Researcher: A tyrosine sits beside a glutamate on a strand of this site, on the transcriptional repressor LexA from Peptostreptococcaceae. The binder is a nanobody, and both chains are numbered sequentially, without an antibody scheme.

The target is: VLDSNKYELGYGVQPEILQIPLVGQVTAGIPILSEHNIEKYIALPANLVKGSDSFALRIKGDSMVNAGILNNDFVIVDKKYQAINNEIVVAIVHNEYATVKRFKKSDDCIILKPENDYMDSIVLNSKDVSIVGIVTGVFRVL

The starting nanobody is: DVQLQASGGGSVQAGGSLRLSCVASQNIRVFLAFGWYRQVPGSQRERVALINDIREYYAGSVEGRFTISRDNAKNSIYLQMNNLKPEDSAVYYCRAYTSKEYWGQGTQVTVSS

Folding the sequences together gives this model.
Amino acid sequence: VLDSNKYELGYGVQPEILQIPLVGQVTAGIPILSEHNIEKYIALPANLVKGSDSFALRIKGDSMVNAGILNNDFVIVDKKYQAINNEIVVAIVHNEYATVKRFKKSDDCIILKPENDYMDSIVLNSKDVSIVGIVTGVFRVL
Amino acid sequence: DVQLQASGGGSVQAGGSLRLSCVASQNIRVFLAFGWYRQVPGSQRERVALINDIREYYAGSVEGRFTISRDNAKNSIYLQMNNLKPEDSAVYYCRAYTSKEYWGQGTQVTVSS
Repeated sequence: VLDSNKYELGYGVQPEILQIPLVGQVTAGIPILSEHNIEKYIALPANLVKGSDSFALRIKGDSMVNAGILNNDFVIVDKKYQAINNEIVVAIVHNEYATVKRFKKSDDCIILKPENDYMDSIVLNSKDVSIVGIVTGVFRVL
Repeated sequence: DVQLQASGGGSVQAGGSLRLSCVASQNIRVFLAFGWYRQVPGSQRERVALINDIREYYAGSVEGRFTISRDNAKNSIYLQMNNLKPEDSAVYYCRAYTSKEYWGQGTQVTVSS
């Protein structure tokens, strides 16, 4: 069988460029990708973006510094409603508070772990946590 | 067990400014979010500001006039209130949130015309 992968691997083919929305708010009751919630678009090669509904978010604070996510970084978020253990999630807690933390689910509890030596994990009832997406990339504009 | 102590209320003429403070009994880095709420007698508490590890949020009635901030070194959350209006008169409460919610005692703000 001719290995069609030679033709599909592309001779100099570049990934397409995606326009990733930078969103302003992650709150209950506001659609994440609504026109009024989009601040601007960020152009990224498609091979750096996991999902078709990905968005970018600016990080405030230092809760994830040990994961290499610093204050004022941008994170790329793959929009999803479920997470697996050890993923970094964007989550809404108690239908009120958005946060970015390392995720672990155990029975009826969700543990949101900061990646910071001075911060403790937060244990929550699973019914009180809504997953908005999975952080799949970080970039920093100097 | 977390205790929050709110202060900084008082009387001010319309157009004036006040700065509310909320001091926590423990390291405020353990909280997911902080909020300032206000209540007029006979009404439900209204959230006027929230800060988390993504951004600050404000009620439409105070946006552009109020600023929430935190100072981890002083275990303190602030609400800077500028261009105050008589409609801003209320008892103001701070709130901190982890797996439970914690409320400070109120501090009265009175704005006269």

Modeller: Every structure here is computed, and every effect on binding is a judgment drawn from the modelled interface rather than a measurement.

Researcher: Trial 1 makes D53N and Y57D in CDR2. Binder D53 pairs backbones with target K60, hydrogen-bonds to S63 and T99, and forms a salt bridge with K101. Binder Y57 rests on target Q25 and T27. What happens?

Modeller: The variant ranks worse, so the start remains the incumbent, our best design so far. It cannot be placed reliably on the target, leaving no contacts to explain the result.

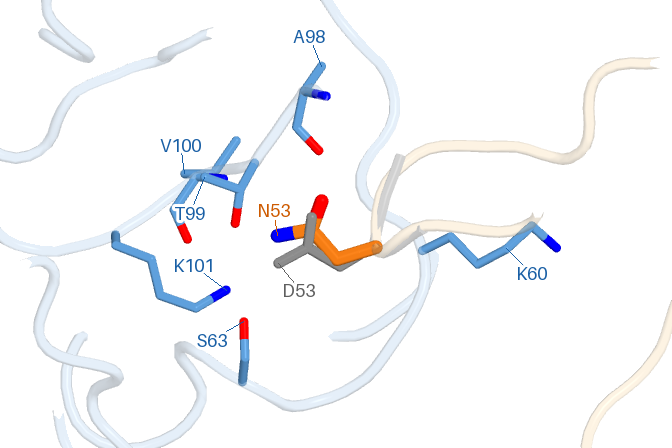
D53N, laid onto the earlier design's pose near target K60, S63 and K101, with the old side chain gray, the new one orange and target residues blue. The close-ups each come from a single predicted structure, whose polar contacts are dashed; the description keeps to bonds found in a majority of the models.

Researcher: Trial 2 pairs D53N with I54V. Binder I54 lies against target A98, T99 and V100.

Modeller: This is a poorer predicted binder, again with an uncertain pose. Asparagine removes a charge and valine trims a hydrophobic side chain, but their effects cannot be separated.

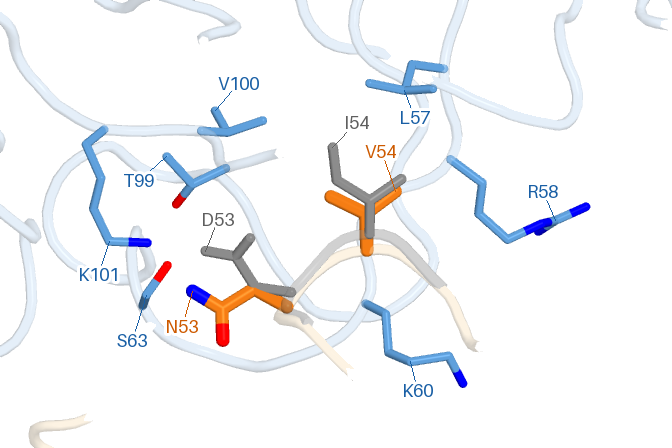
D53N and I54V, laid onto the earlier design's pose near target K60, T99, V100 and K101.

Researcher: Trial 3 makes L32D in CDR1 and N52D in CDR2. The leucine touches target I122, and the asparagine hydrogen-bonds to the backbone of target A98.

Modeller: The pair ranks far better and becomes the incumbent. Binder D32 still touches target I122, packs and hydrogen-bonds with target Y97, and forms a salt bridge with K101. Binder D52 keeps the backbone bond and packs against A98, while binder I54 trades target A98 and V100 for V26. Giving the lysine another acidic partner plausibly helps, though neither replacement is isolated.

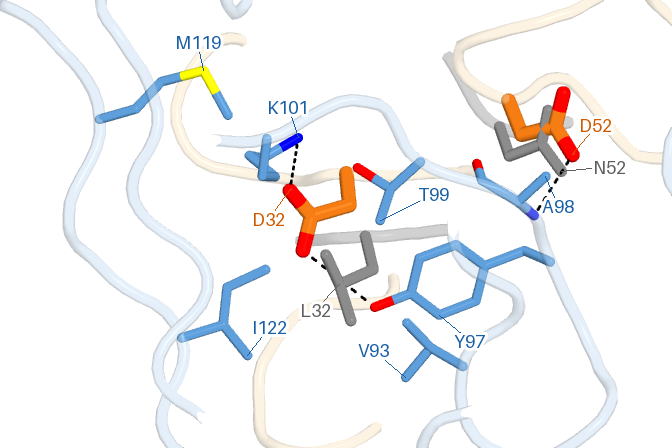
L32D and N52D with target Y97, A98, K101 and I122.

Researcher: Trial 4 tries I54E and E56D. Binder I54 now contacts target V26 and L57, and binder E56 forms a salt bridge with target K60.

Modeller: Together they are computed to be strongly unfavorable. No dependable pose emerges, so I can only infer that a charge suits those hydrophobic neighbors poorly, or that the shorter aspartate struggles to reach the lysine.

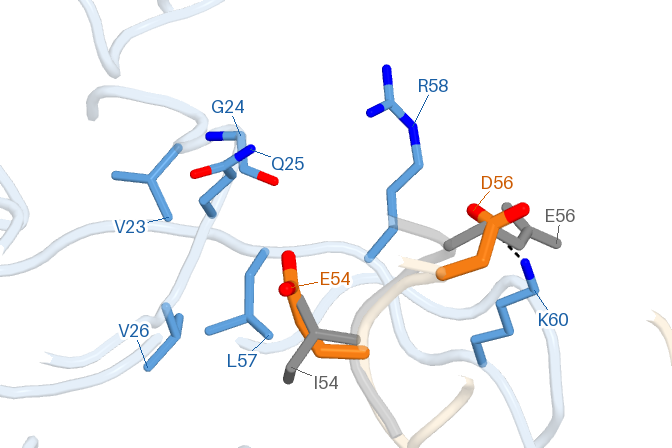
I54E and E56D with target V26, L57, R58 and K60.

Researcher: Trial 5 combines D32Q with T98S in CDR3. Binder D32 engages target Y97, I122 and K101, while binder T98 only grazes the first two.

Modeller: This is a better predicted binder, and both replacements carry forward. Binder Q32 keeps the packing but loses the salt bridge and hydrogen bond, S98 stays peripheral, and D53 loses its bond to target S63. The contacts do not explain the gain.

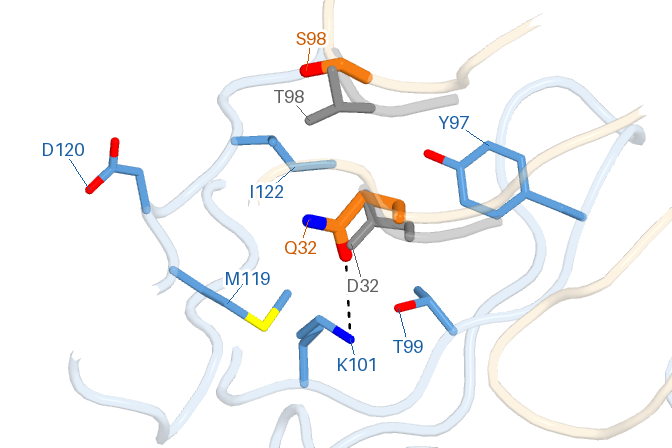
D32Q and T98S with target Y97, K101 and I122.

Researcher: Trial 6 makes V30R, Q32D, R55G and Y57L. Binder V30 skims target Y118, and Q32 rests on target Y97 and I122. Binder R55 and Y57 both touch target Q25, and bond to the backbones of G24 and V26, respectively.

Modeller: The set is expected to help and becomes the incumbent. Binder D32 regains target K101, D53 regains S63, and R29 picks up Y118. Binder L57 keeps target Q25, R30 and G55 make little contact, and E56 loses its salt bridge. The restored polar contacts may outweigh the losses, but no single replacement can take the credit.

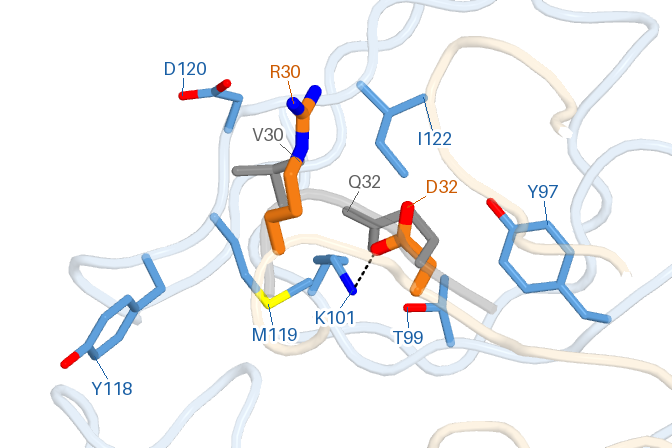
Q32D and V30R with target Y97, K101, Y118 and M119.

Researcher: Trial 7 changes CDR2 with D52S, I54V, G55F and L57Y. Binder D52 holds target A98, I54 touches target V26, L57 and A98, G55 is just within reach of target K60, and binder L57 meets Q25.

Modeller: It ranks far worse. Binder S52 keeps the backbone bond, V54 sits among target L57 and A98 to V100, and Y57 hardly reaches Q25. Binder F55 spreads across target V26, T27 and E96 to A98, while D53 loses target T99. The added ring may displace the loop, although the other replacements could contribute.

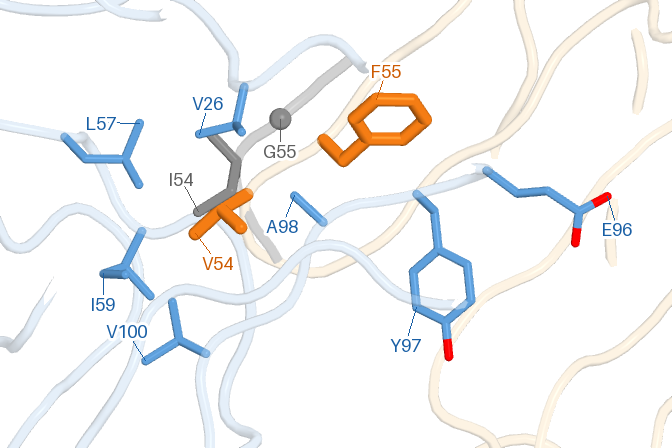
I54V and G55F with target V26, L57, Y97 and A98.

Researcher: Trial 8 brings R30Y, L50Y, L57M and Y97E. Binder R30 brushes target Y118 and M119, L50 leans on target Y97, and binder L57 on Q25. The binder's own Y97 lies against target E96 and Y97.

Modeller: These are predicted to destabilize the complex greatly. Binder Y30 covers target N116, Y118 and M119, Y50 stays on target Y97, and M57 adds T27. However, binder E97 comes close to target E96, and repulsion between those acids is one likely cost.

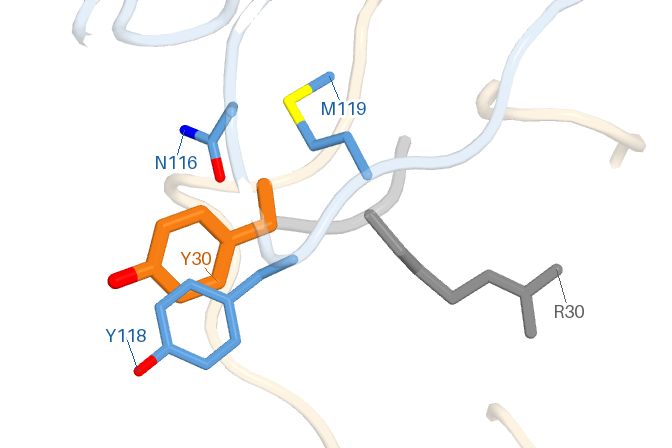
R30Y with target N116, Y118 and M119.

Researcher: Trial 9 is D53N alone. The aspartate bonds to target S63, T99 and the backbones of K60 and V100, and pairs its charge with K101.

Modeller: Predicted binding is about unchanged, and the incumbent stays. Binder N53 keeps most of that network and hydrogen-bonds to target K101, while binder D32 takes over S63. Hydrogen bonding therefore seems to matter more than charge here. The losses in trials 1 and 2 may reflect the partner replacements, or the absence of D32.

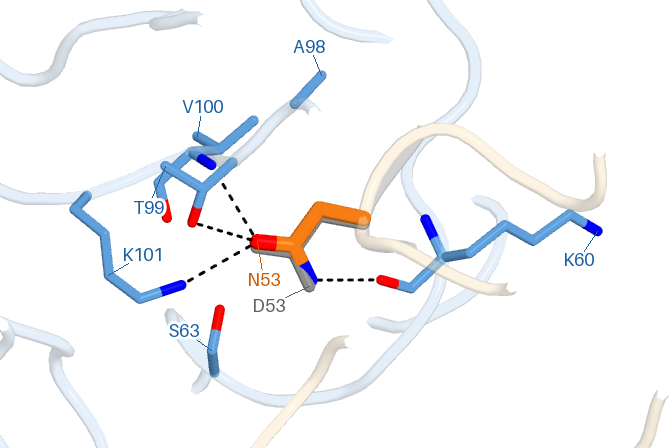
D53N with target K60, S63, T99 and K101.

Researcher: Trial 10 is L57Y, where the binder's leucine touches only target Q25. How does it compare?

Modeller: It ranks about level, so leucine remains. The tyrosine adds packing on target T27 and a bond to the V26 backbone, apparently for no net benefit.

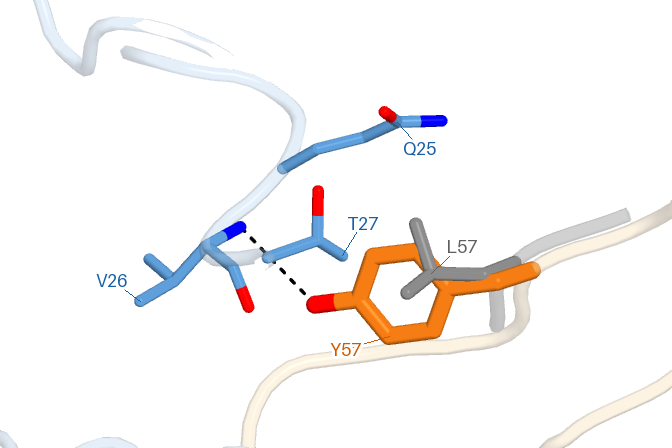
L57Y with target Q25, V26 and T27.

Researcher: Trial 11 makes G55P and Y97K. The glycine scarcely meets target K60, and the tyrosine rests against target E96 and Y97.

Modeller: The result is a much poorer predicted binder. Binder P55 contacts target R58 and K60, while K97 touches target Y97 and forms a salt bridge with E96. Since both charges at binder position 97 appear in losing variants, the aromatic ring may matter, though proline could also strain CDR2.

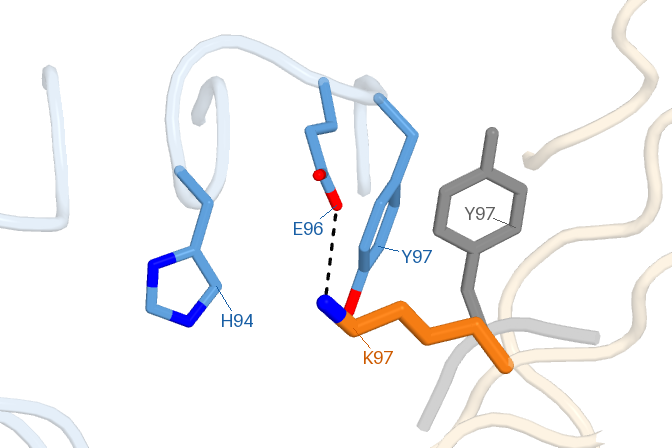
Y97K with target H94, E96 and Y97.

Researcher: Trial 12 is I54F. The isoleucine sits against target V26, L57 and A98.

Modeller: This is predicted to stabilize the complex, and F54 joins the incumbent. The ring keeps those contacts and extends to target I59, V90, T99 and V100, probably filling a hydrophobic pocket more completely. Elsewhere, binder R30 gains a backbone bond with target D120.

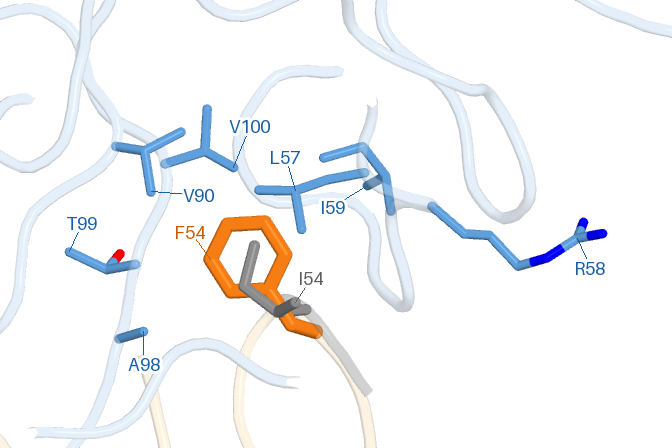
I54F with target L57, I59, V90 and V100.

Researcher: Trial 13 tries R30S, D52G, F54V and L57K. Binder R30 holds target D120 by backbone and charge, D52 contacts target Y97 and A98, F54 occupies the pocket, and binder L57 touches Q25.

Modeller: The combination is expected to hurt badly. Binder S30 and G52 nearly lose touch with the target, V54 retains only A98, and K57 bonds to target T27. Shrinking several contact residues at once probably removes too much interface.

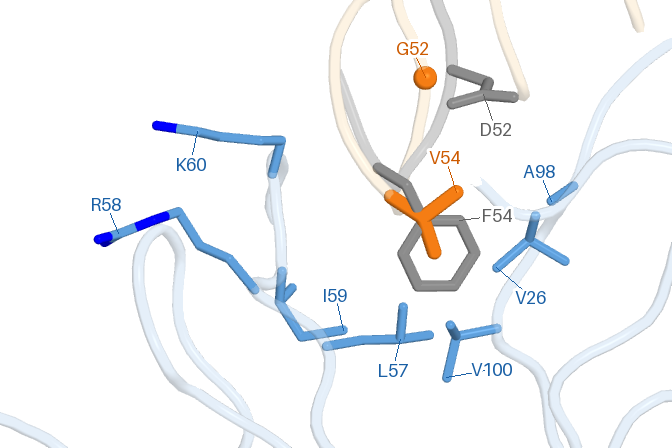
F54V and D52G with target V26, L57, I59 and A98.

Researcher: Trial 14 makes D32S, L50F, L57F and Y97L. Binder D32 engages target K101 and M119, L50 meets target Y97, L57 meets target Q25, and binder Y97 covers target E96 and Y97.

Modeller: It ranks worse. Both phenylalanines keep the leucines' partners, but binder S32 and L97 are left touching only target Y97, and F54 loses target V26. The missing salt bridge and reduced packing may share the blame.

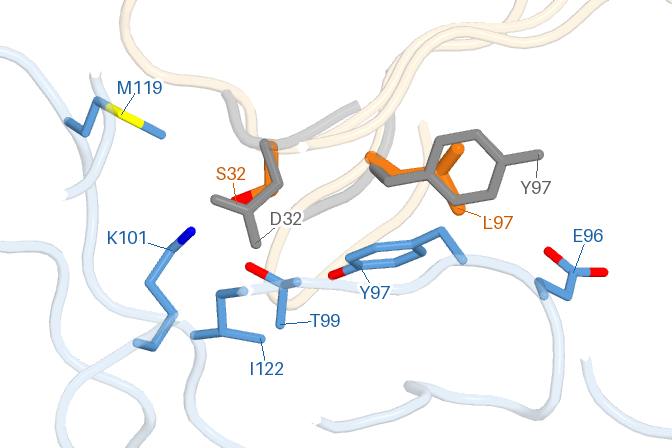
D32S and Y97L with target E96, Y97, K101 and M119.

Researcher: Trial 15 isolates L50Y. What follows from replacing the leucine that leans on target Y97?

Modeller: It is computed to be highly unfavorable. Binder Y50 keeps that contact and bonds to the target A98 backbone, but R30 loses its backbone bond and packing with target D120, and framework R47 loses its bond to target E96. The larger side chain may shift the nanobody's seating, which could also have contributed in trial 8.

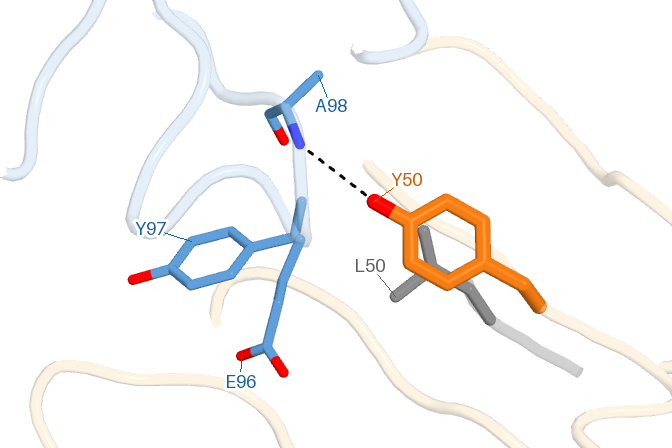
L50Y with target E96, Y97 and A98.

Researcher: Trial 16 pairs L50H with F54L, changing the binder's leucine on target Y97 and its ring in the pocket.

Modeller: That gives a poorer predicted binder. Binder H50 still meets target Y97, but L54 reaches only target V26, L57 and A98, and R30 loses its backbone bond. An underfilled pocket is a reasonable inference, with the histidine's share unknown.

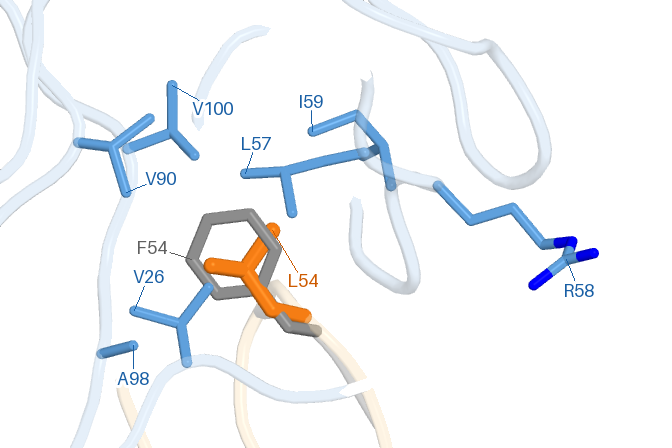
F54L with target V26, L57, I59, V90 and A98.

Researcher: Trial 17 is F54H alone. The phenylalanine's neighbors include target V26, I59, V90 and V100.

Modeller: It ranks far worse. Binder H54 lies against target G24 to V26 and L57, bonding to the G24 and R58 backbones and leaving I59, V90 and V100. Binder R30 again loses its backbone bond. A smaller, polar ring seems a poor match for this pocket.

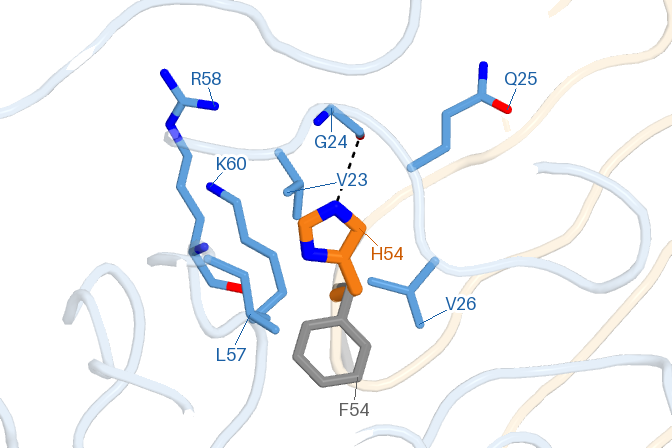
F54H with target G24, Q25, V26, L57 and R58.

Researcher: Which design is best overall?

Modeller: The one from trial 12, which ranks far better than the start and has a confidently predicted interface. It carries V30R, L32D, N52D, I54F, R55G, Y57L and T98S.

Its sequence is: DVQLQASGGGSVQAGGSLRLSCVASQNIRRFDAFGWYRQVPGSQRERVALIDDFGELYAGSVEGRFTISRDNAKNSIYLQMNNLKPEDSAVYYCRAYSSKEYWGQGTQVTVSS

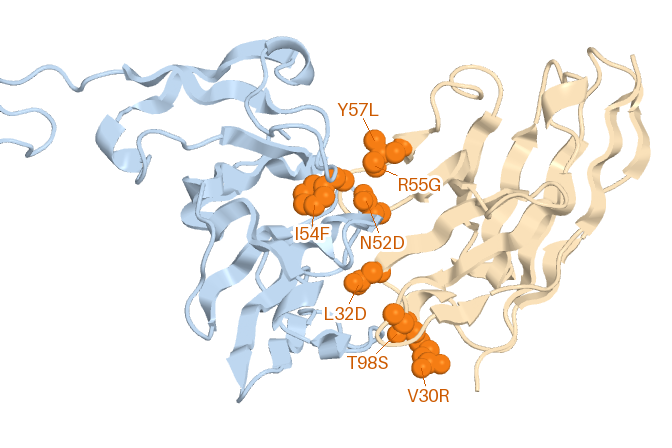
The whole final complex, with the target pale blue, the binder pale orange and side chains that differ from the start as orange spheres.

Researcher: What does this target want from a binder?

Modeller: The predictions favor a large nonpolar ring at binder position 54, in the pocket lined by target V26, L57, I59, V90 and V100. Beside it, they favor aspartate or asparagine at 53 for bonding to target K60, T99 and K101. Aspartates at binder 32 and 52, facing target K101 and A98, bring a large gain together, though glutamine also serves at 32.

In the modelled interface, binder L50 and Y97 flank target Y97, while binder R29, R30 and R95 pair with target D62, D120 and E96. Binder position 57 accepts leucine or tyrosine.

The clearest things to avoid are histidine at binder 54 and tyrosine at 50. Combined replacements also caution against small or acidic residues at 54, phenylalanine or proline at 55, and a charge at 97. The predictions favor keeping the pocket filled and the neighboring loops seated over gaining an extra hydrogen bond.